# Shaping a minibinder for a MobA/VirD2-like nuclease domain

How can a small protein hold a surface that is oily in some places, charged in others, and bordered by a β-strand whose backbone needs hydrogen-bond partners? That is the problem posed by this site on a bacterial MobA/VirD2-like nuclease domain-containing protein. The structures and binding effects described here all come from computation, and none has been measured.

Target sequence: MKGMNRIKRGTGFRGALDYVFGRDAAHKDEPGELIGGNMSGTDVRQLSREFAAVRALRPDIGKPVWHNSLRLPAGETLPPERWKTLCDDYMQRMGFTPDHPRCYVMHNDAQGQHIHVLASRVSATGAV

Starting 65-residue binder: MDVADLSDEEMVDRGLEALAELLEDADAEGYTISPEQMARFRRENKERARRTGGREPPVFYFSIR

Backbone model:
């Protein structure tokens, strides 16, 4: 079962977007809300196209997707604007520049409010 | 080092450090992550990655007030 093509790294940006917007079985009853980032798109299709355009600048990068969740305990919440400010600061400290596409998708479930950060590890670097 | 060049484990470490720094700088609002919590997050995220083949993202917990 371990042919070379089957060892390639996991989901592309579209699969990650489906996950973070709650379009898979794990999140189907917890739709995500896009609350921040630096991208123009507002849905999975548009965001996927924007990520794909940047990915094409460095096709040699095998792991272009960064996906991470930040979670609060049950009973704690932040308003969307505070989440956006926190995520922008977090991304900067991680070393992402303004030219790295990213979007932030907020969820609530029984275990608490959380955010999904989805970002490109490939920078747009003025290619546009 | 460019984020495109880091391993997945290095990215997780970078994210935990970034979150800890952010929370420390905002300490007037009472946000913290203890060293024990940091160690637990590293362990739990390694196990999640192994168990799911990387399909589930790393999850970092923090508390506000």

The binder lays its first helix across the target's Leu86, Tyr90, Arg93 and Met94, and runs a short strand alongside the target's Ser69 to Arg71. Each round makes one swap in the best design so far, called the template, and is judged against it.

## 1. What happens when threonine takes position 60 in the binder's strand?

With Phe60 to Thr, predicted binding is reduced. Phenylalanine rests its ring against the target's Asn68 and Leu70, while its backbone pairs with Ser69 and Arg71. Threonine keeps the backbone pairing but loses the side-chain contacts, and the binder's Asp8, Met11 and Val59 also give up some packing. Although threonine suits β-strands, it is probably too small and polar to cover this patch. Phe60 stays.

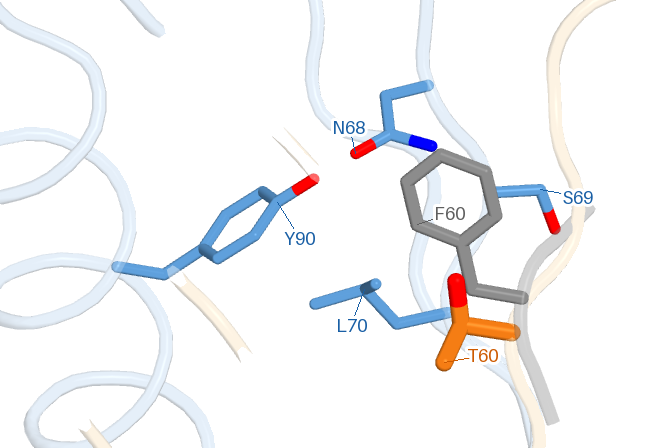
Phe60 to Thr near the target's Asn68, Ser69, Leu70 and Tyr90, with the old side chain in gray, the new one in orange and target residues in blue. Here and below, any dashes link polar atoms that lie close in one sampled model; the description keeps to bonds found in a majority of the models.

## 2. What does valine do in the binder's second helix?

Ala49 to Val scores above the template. Neither residue makes steady contact with the target. Elsewhere, the binder's Pro58 gains contact with the target's Trp66, while Pro57 loses Tyr19 and Ile64 loses Leu72. The larger side chain might alter how the binder's own parts settle together, but the contacts do not explain the gain. Val49 joins the template.

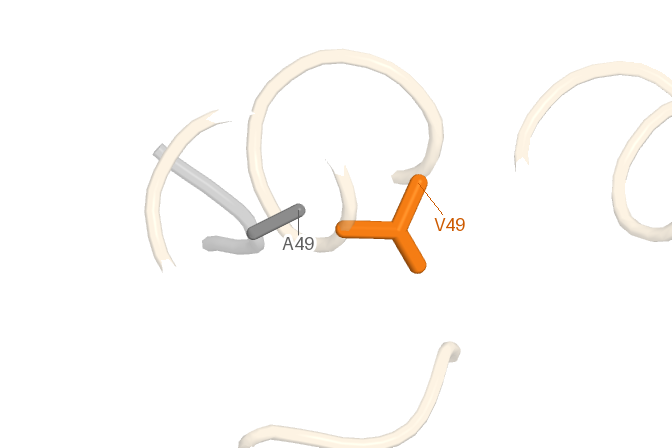
Ala49 to Val, with no target residue close enough to be drawn.

## 3. How does isoleucine compare with tyrosine at position 61?

Tyr61 to Ile leaves predicted binding essentially unchanged. Both side chains lie against the target's Arg71, and the only loss is the binder's Asp25 packing against Arg93. Arginine has a hydrocarbon stem beneath its charged tip, which may be why an aliphatic neighbor serves about as well as a ring. The template keeps Tyr61.

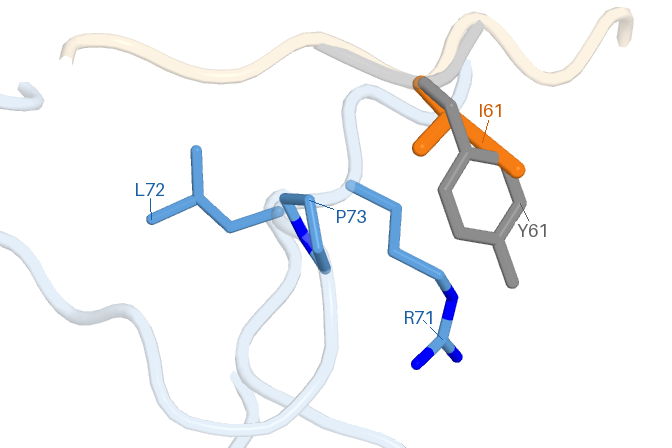
Tyr61 to Ile beside the target's Arg71, Leu72 and Pro73.

## 4. What if lysine supplies the charge at position 55?

Arg55 to Lys comes out about level in the prediction. This binder loop arginine only grazes the target's Arg9, and lysine finds no steady partner. The binder's Leu19 loses contact with Tyr90, and Ile64 loses its backbone hydrogen bond to Glu76, without a clear cost. Arg55 is retained.

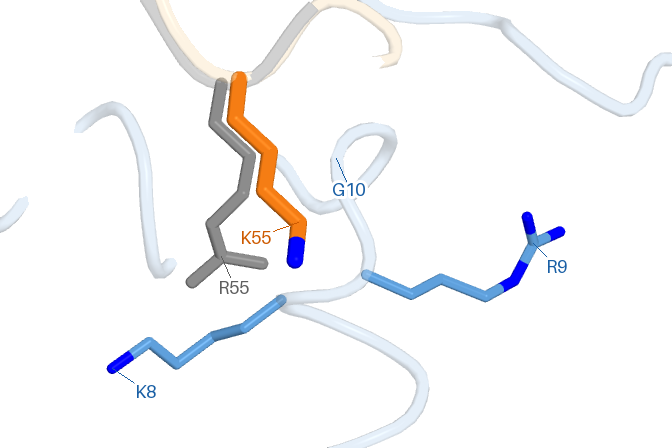
Arg55 to Lys near the target's Lys8, Arg9 and Gly10.

## 5. What if position 55 carries no charge?

Arg55 to Met also scores about the same as the template. Methionine is long and flexible but neutral, and it makes no lasting contact in place of the faint one with the target's Arg9. Together with the lysine result, this suggests that charge matters little here. Arginine again stays.

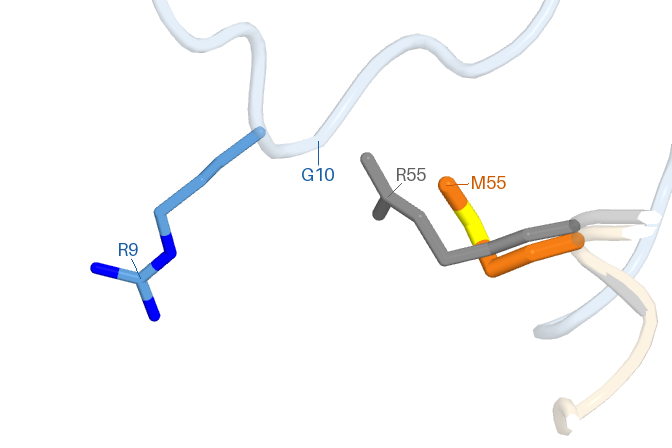
Arg55 to Met near the target's Arg9 and Gly10.

## 6. What follows from valine at the start of the binder's strand?

Pro58 to Val is computed to be favorable. Proline already touches the target's Trp66 and hydrogen-bonds through its backbone to Asn68 and Ser69. Valine keeps all of this and adds a backbone-to-backbone hydrogen bond with His67.

Proline's ring ties up its backbone nitrogen, whereas valine has a free NH to donate and a branched side chain that favors strands. The longer pairing is the likely source of the gain, even though the binder's Asp25 loses packing against Arg93 and Val59 against Ser69. Val58 is carried forward.

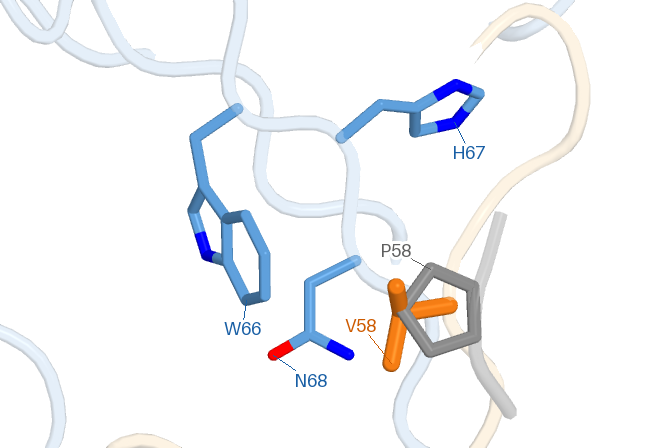
Pro58 to Val alongside the target's Trp66, His67 and Asn68.

## 7. What does an amide do at position 2?

Asp2 to Asn makes no real difference to predicted binding. The aspartate, in the binder's opening loop, just brushes the target's His100. Asparagine has a similar shape without the charge and holds no steady contact, so that glancing encounter seems to contribute little. Asp2 remains.

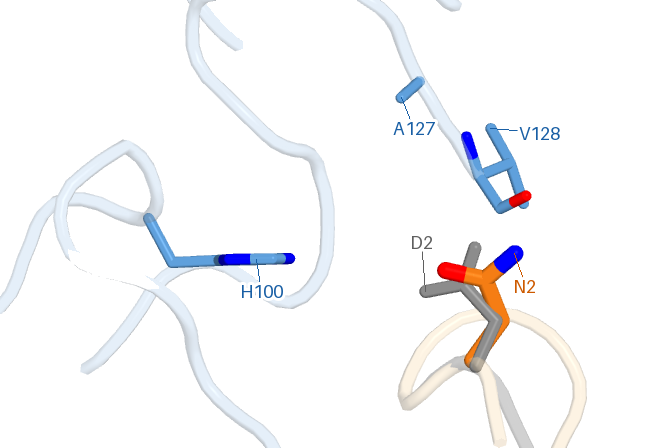
Asp2 to Asn near the target's His100, Ala127 and Val128.

## 8. How does glutamate fare just before the binder's first helix?

Ser7 to Glu comes out behind in the prediction. Both residues only skim the target's Arg121, so the new negative charge yields no salt bridge. The binder's Ala4 even gains a backbone hydrogen bond with Arg121, which leaves the decline unexplained by contacts. Serine often caps the start of a helix, and losing such a cap is one possible cause. The template keeps Ser7.

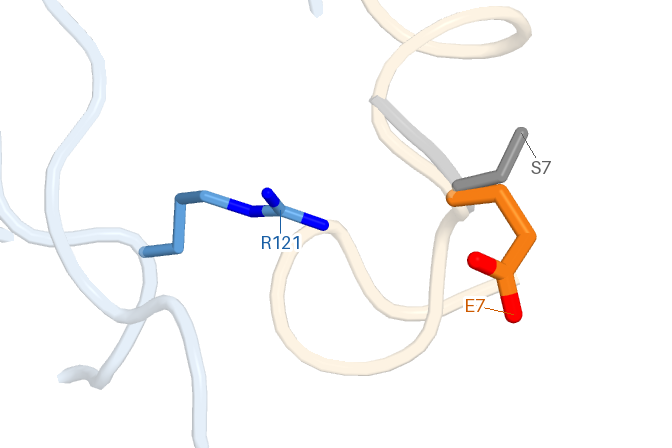
Ser7 to Glu near the target's Arg121.

## 9. What does an aromatic ring do at position 23?

Leu23 to Phe improves predicted binding. Leucine, in the binder's first helix, has no steady target contact, while phenylalanine reaches just far enough to graze the target's Leu86. The binder's Asp25 regains its packing against Arg93, and Glu21 loses a salt bridge to that arginine. The ring may fill space at the edge of the nonpolar patch or help seat the helix, though so light a contact cannot settle the cause. Phe23 enters the template.

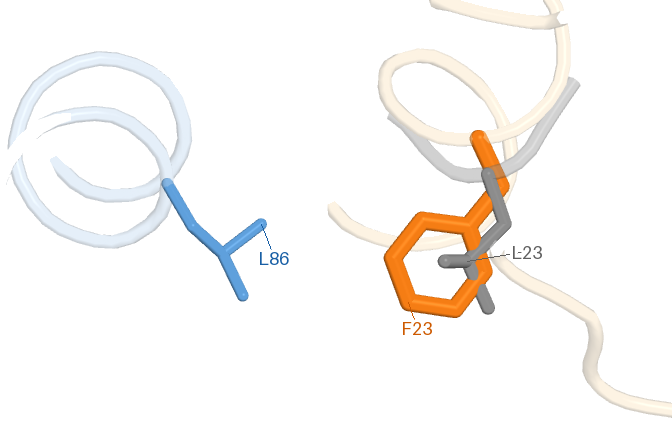
Leu23 to Phe near the target's Leu86.

## 10. What comes of a shorter acid at position 56?

Glu56 to Asp is roughly neutral by the score. Neither acid holds a steady target contact from this binder loop, although farther along Ile64 loses touch with the target's Leu72. With no partner to reach, side-chain length appears unimportant. Glu56 stays in place.

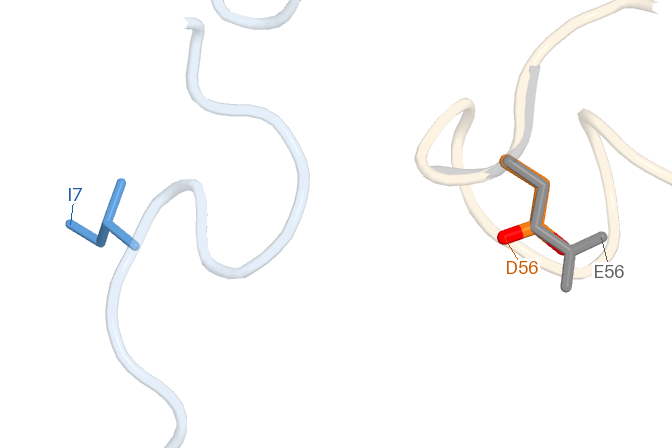
Glu56 to Asp near the target's Ile7.

## 11. What happens with lysine at position 62?

Phe62 to Lys scores far below the template. Phenylalanine, just past the binder's strand, nestles among the target's Leu70, Arg71, Leu72, Trp83 and Leu86 and pairs its backbone with Arg71. With lysine, the complex can no longer be modelled with confidence, so its new contacts are unknown. The likely problem is the cost of stripping water from a charged group to put it in a largely oily pocket. Phe62 is kept.

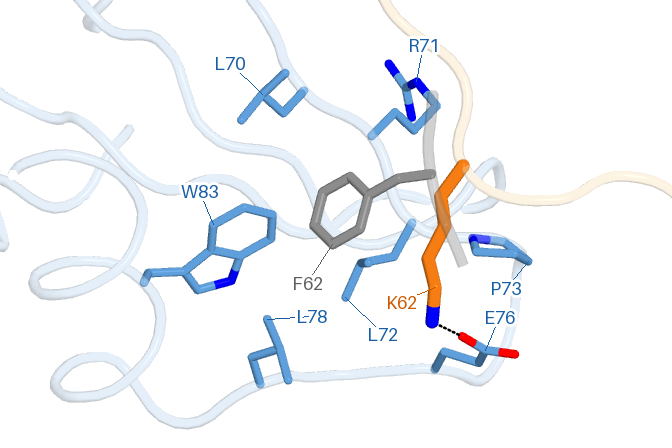
Phe62 to Lys among the target's Leu70, Leu72, Trp83 and neighboring residues.

## 12. How does tyrosine compare with aspartate at position 25?

Asp25 to Tyr is computed to be unfavorable. From the binder's first helix, aspartate lies against the target's Arg93 and forms a salt bridge with it, whereas tyrosine makes only passing contact. The binder's Glu21 picks up a salt bridge to Arg93, but Leu22 loses contact with that arginine, Phe60 with Asn68 and Ile64 with Leu72. A small acid seems to fit here better than a bulky neutral ring. Asp25 remains.

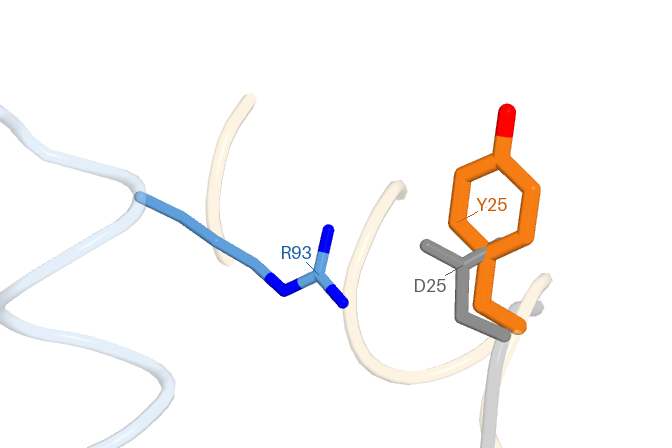
Asp25 to Tyr beside the target's Arg93.

## 13. What does serine do at position 59 in the strand?

With Val59 to Ser, predicted binding holds about steady. Both residues touch the target's Asn68 and Ser69 only lightly. Elsewhere, the binder's Tyr31 shifts from Leu86 toward Leu72 and Pro73, Glu29 meets Leu78, Phe62 loses Trp83, and Asp25 loses packing against Arg93. These changes may offset one another, and the side chain at 59 appears to do little directly. Val59 is retained.

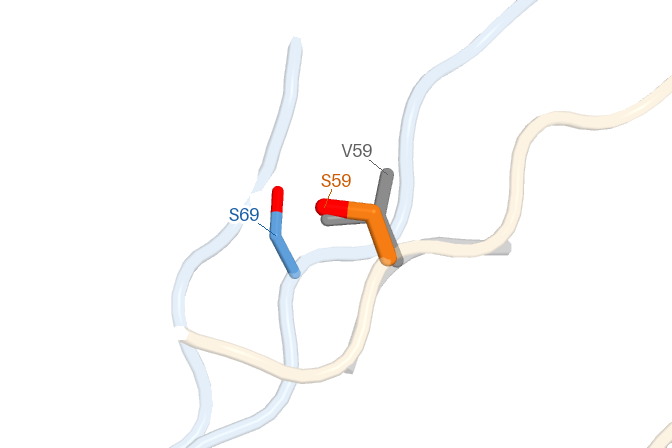
Val59 to Ser beside the target's Ser69.

## 14. And what happens with leucine at position 62?

Phe62 to Leu scores about even with the template. Leucine preserves the backbone pairing with the target's Arg71, but not the ring's steady contacts with Leu70, Arg71, Leu72, Trp83 and Leu86. The binder's Tyr31 leaves Leu86, settles against Leu72 and Pro73, and hydrogen-bonds to Glu76, which may compensate. Ile64 and Asp25 each lose some packing. Set beside lysine, leucine suggests that being nonpolar matters more here than being aromatic. The template keeps Phe62.

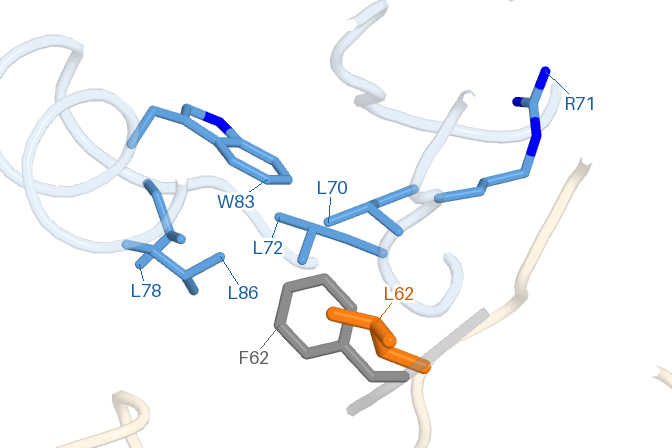
Phe62 to Leu among the target's Leu70, Leu72, Trp83, Leu86 and neighboring residues.

## 15. How does glutamate fare at position 60?

Phe60 to Glu sharply reduces predicted binding. As with threonine, the side-chain contacts with the target's Asn68 and Leu70 disappear. This time the backbone bond to Arg71 goes too, leaving the pairing with Ser69, and the binder's Asp25 loses packing against Arg93. Both swaps point to a need for nonpolar bulk, and a charge probably adds a further penalty. Phe60 stays.

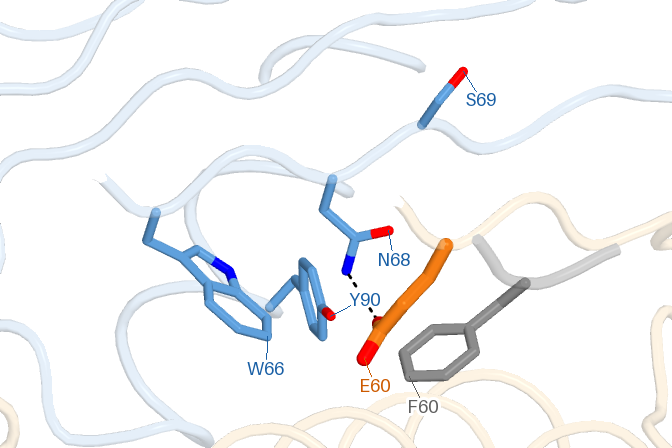
Phe60 to Glu near the target's Trp66, Asn68, Ser69 and Tyr90, with the old binder laid onto the new pose.

## 16. What does alanine do in the loop after the first helix?

Tyr31 to Ala is inferior by the score. In the template, this binder tyrosine leans on the target's Leu78 and Leu86 and hydrogen-bonds to Arg82. Alanine makes no steady contact. Tyrosine apparently suits this mixed surface by offering both a ring and a hydroxyl, though the swap cannot separate their contributions. Tyr31 is kept.

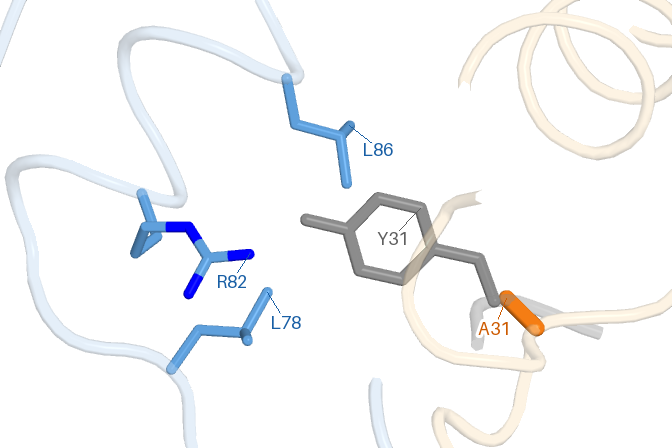
Tyr31 to Ala near the target's Leu78, Arg82 and Leu86.

## Which design comes out best?

The best design is the one from round 9, which combines Ala49 to Val, Pro58 to Val and Leu23 to Phe. It scores far above the starting binder, and its interface is modelled with confidence.

Final sequence: MDVADLSDEEMVDRGLEALAELFEDADAEGYTISPEQMARFRRENKERVRRTGGREPVVFYFSIR

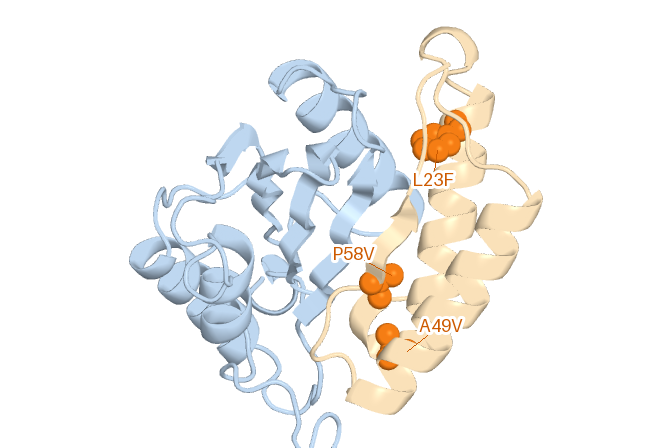
The whole final complex, with the target in pale blue, the binder in pale orange and the side chains that differ from the start as orange spheres.

## What does this target want from a binder?

The predictions favor a strand that pairs with the target's backbone from His67 to Arg71, with valine rather than proline at binder position 58. They favor a large nonpolar side chain at 60 against the target's Leu70, and phenylalanine or leucine at 62, by the pocket lined with Leu72 and Trp83. At the rim, they prefer aspartate at 25 facing the target's Arg93 and tyrosine at 31 bridging Leu78, Arg82 and Leu86. Phe23 and Val49 also help, perhaps indirectly.

In the model, the binder's Val3, Met11, Ala18, Leu19 and Leu22 cover the target's nonpolar surface around Tyr90, Met94 and Phe96, and Asp8 forms salt bridges with Lys63 and Arg121, though no swap tests these positions. Binder positions 2, 55, 56, 59 and 61 tolerate the alternatives tried.

The predictions weigh most heavily against glutamate at 60 and lysine at 62, suggesting that charge should stay out of both sites. They also disfavor shrinking Phe60 or Tyr31, trading Asp25 for tyrosine, and replacing Ser7 with glutamate.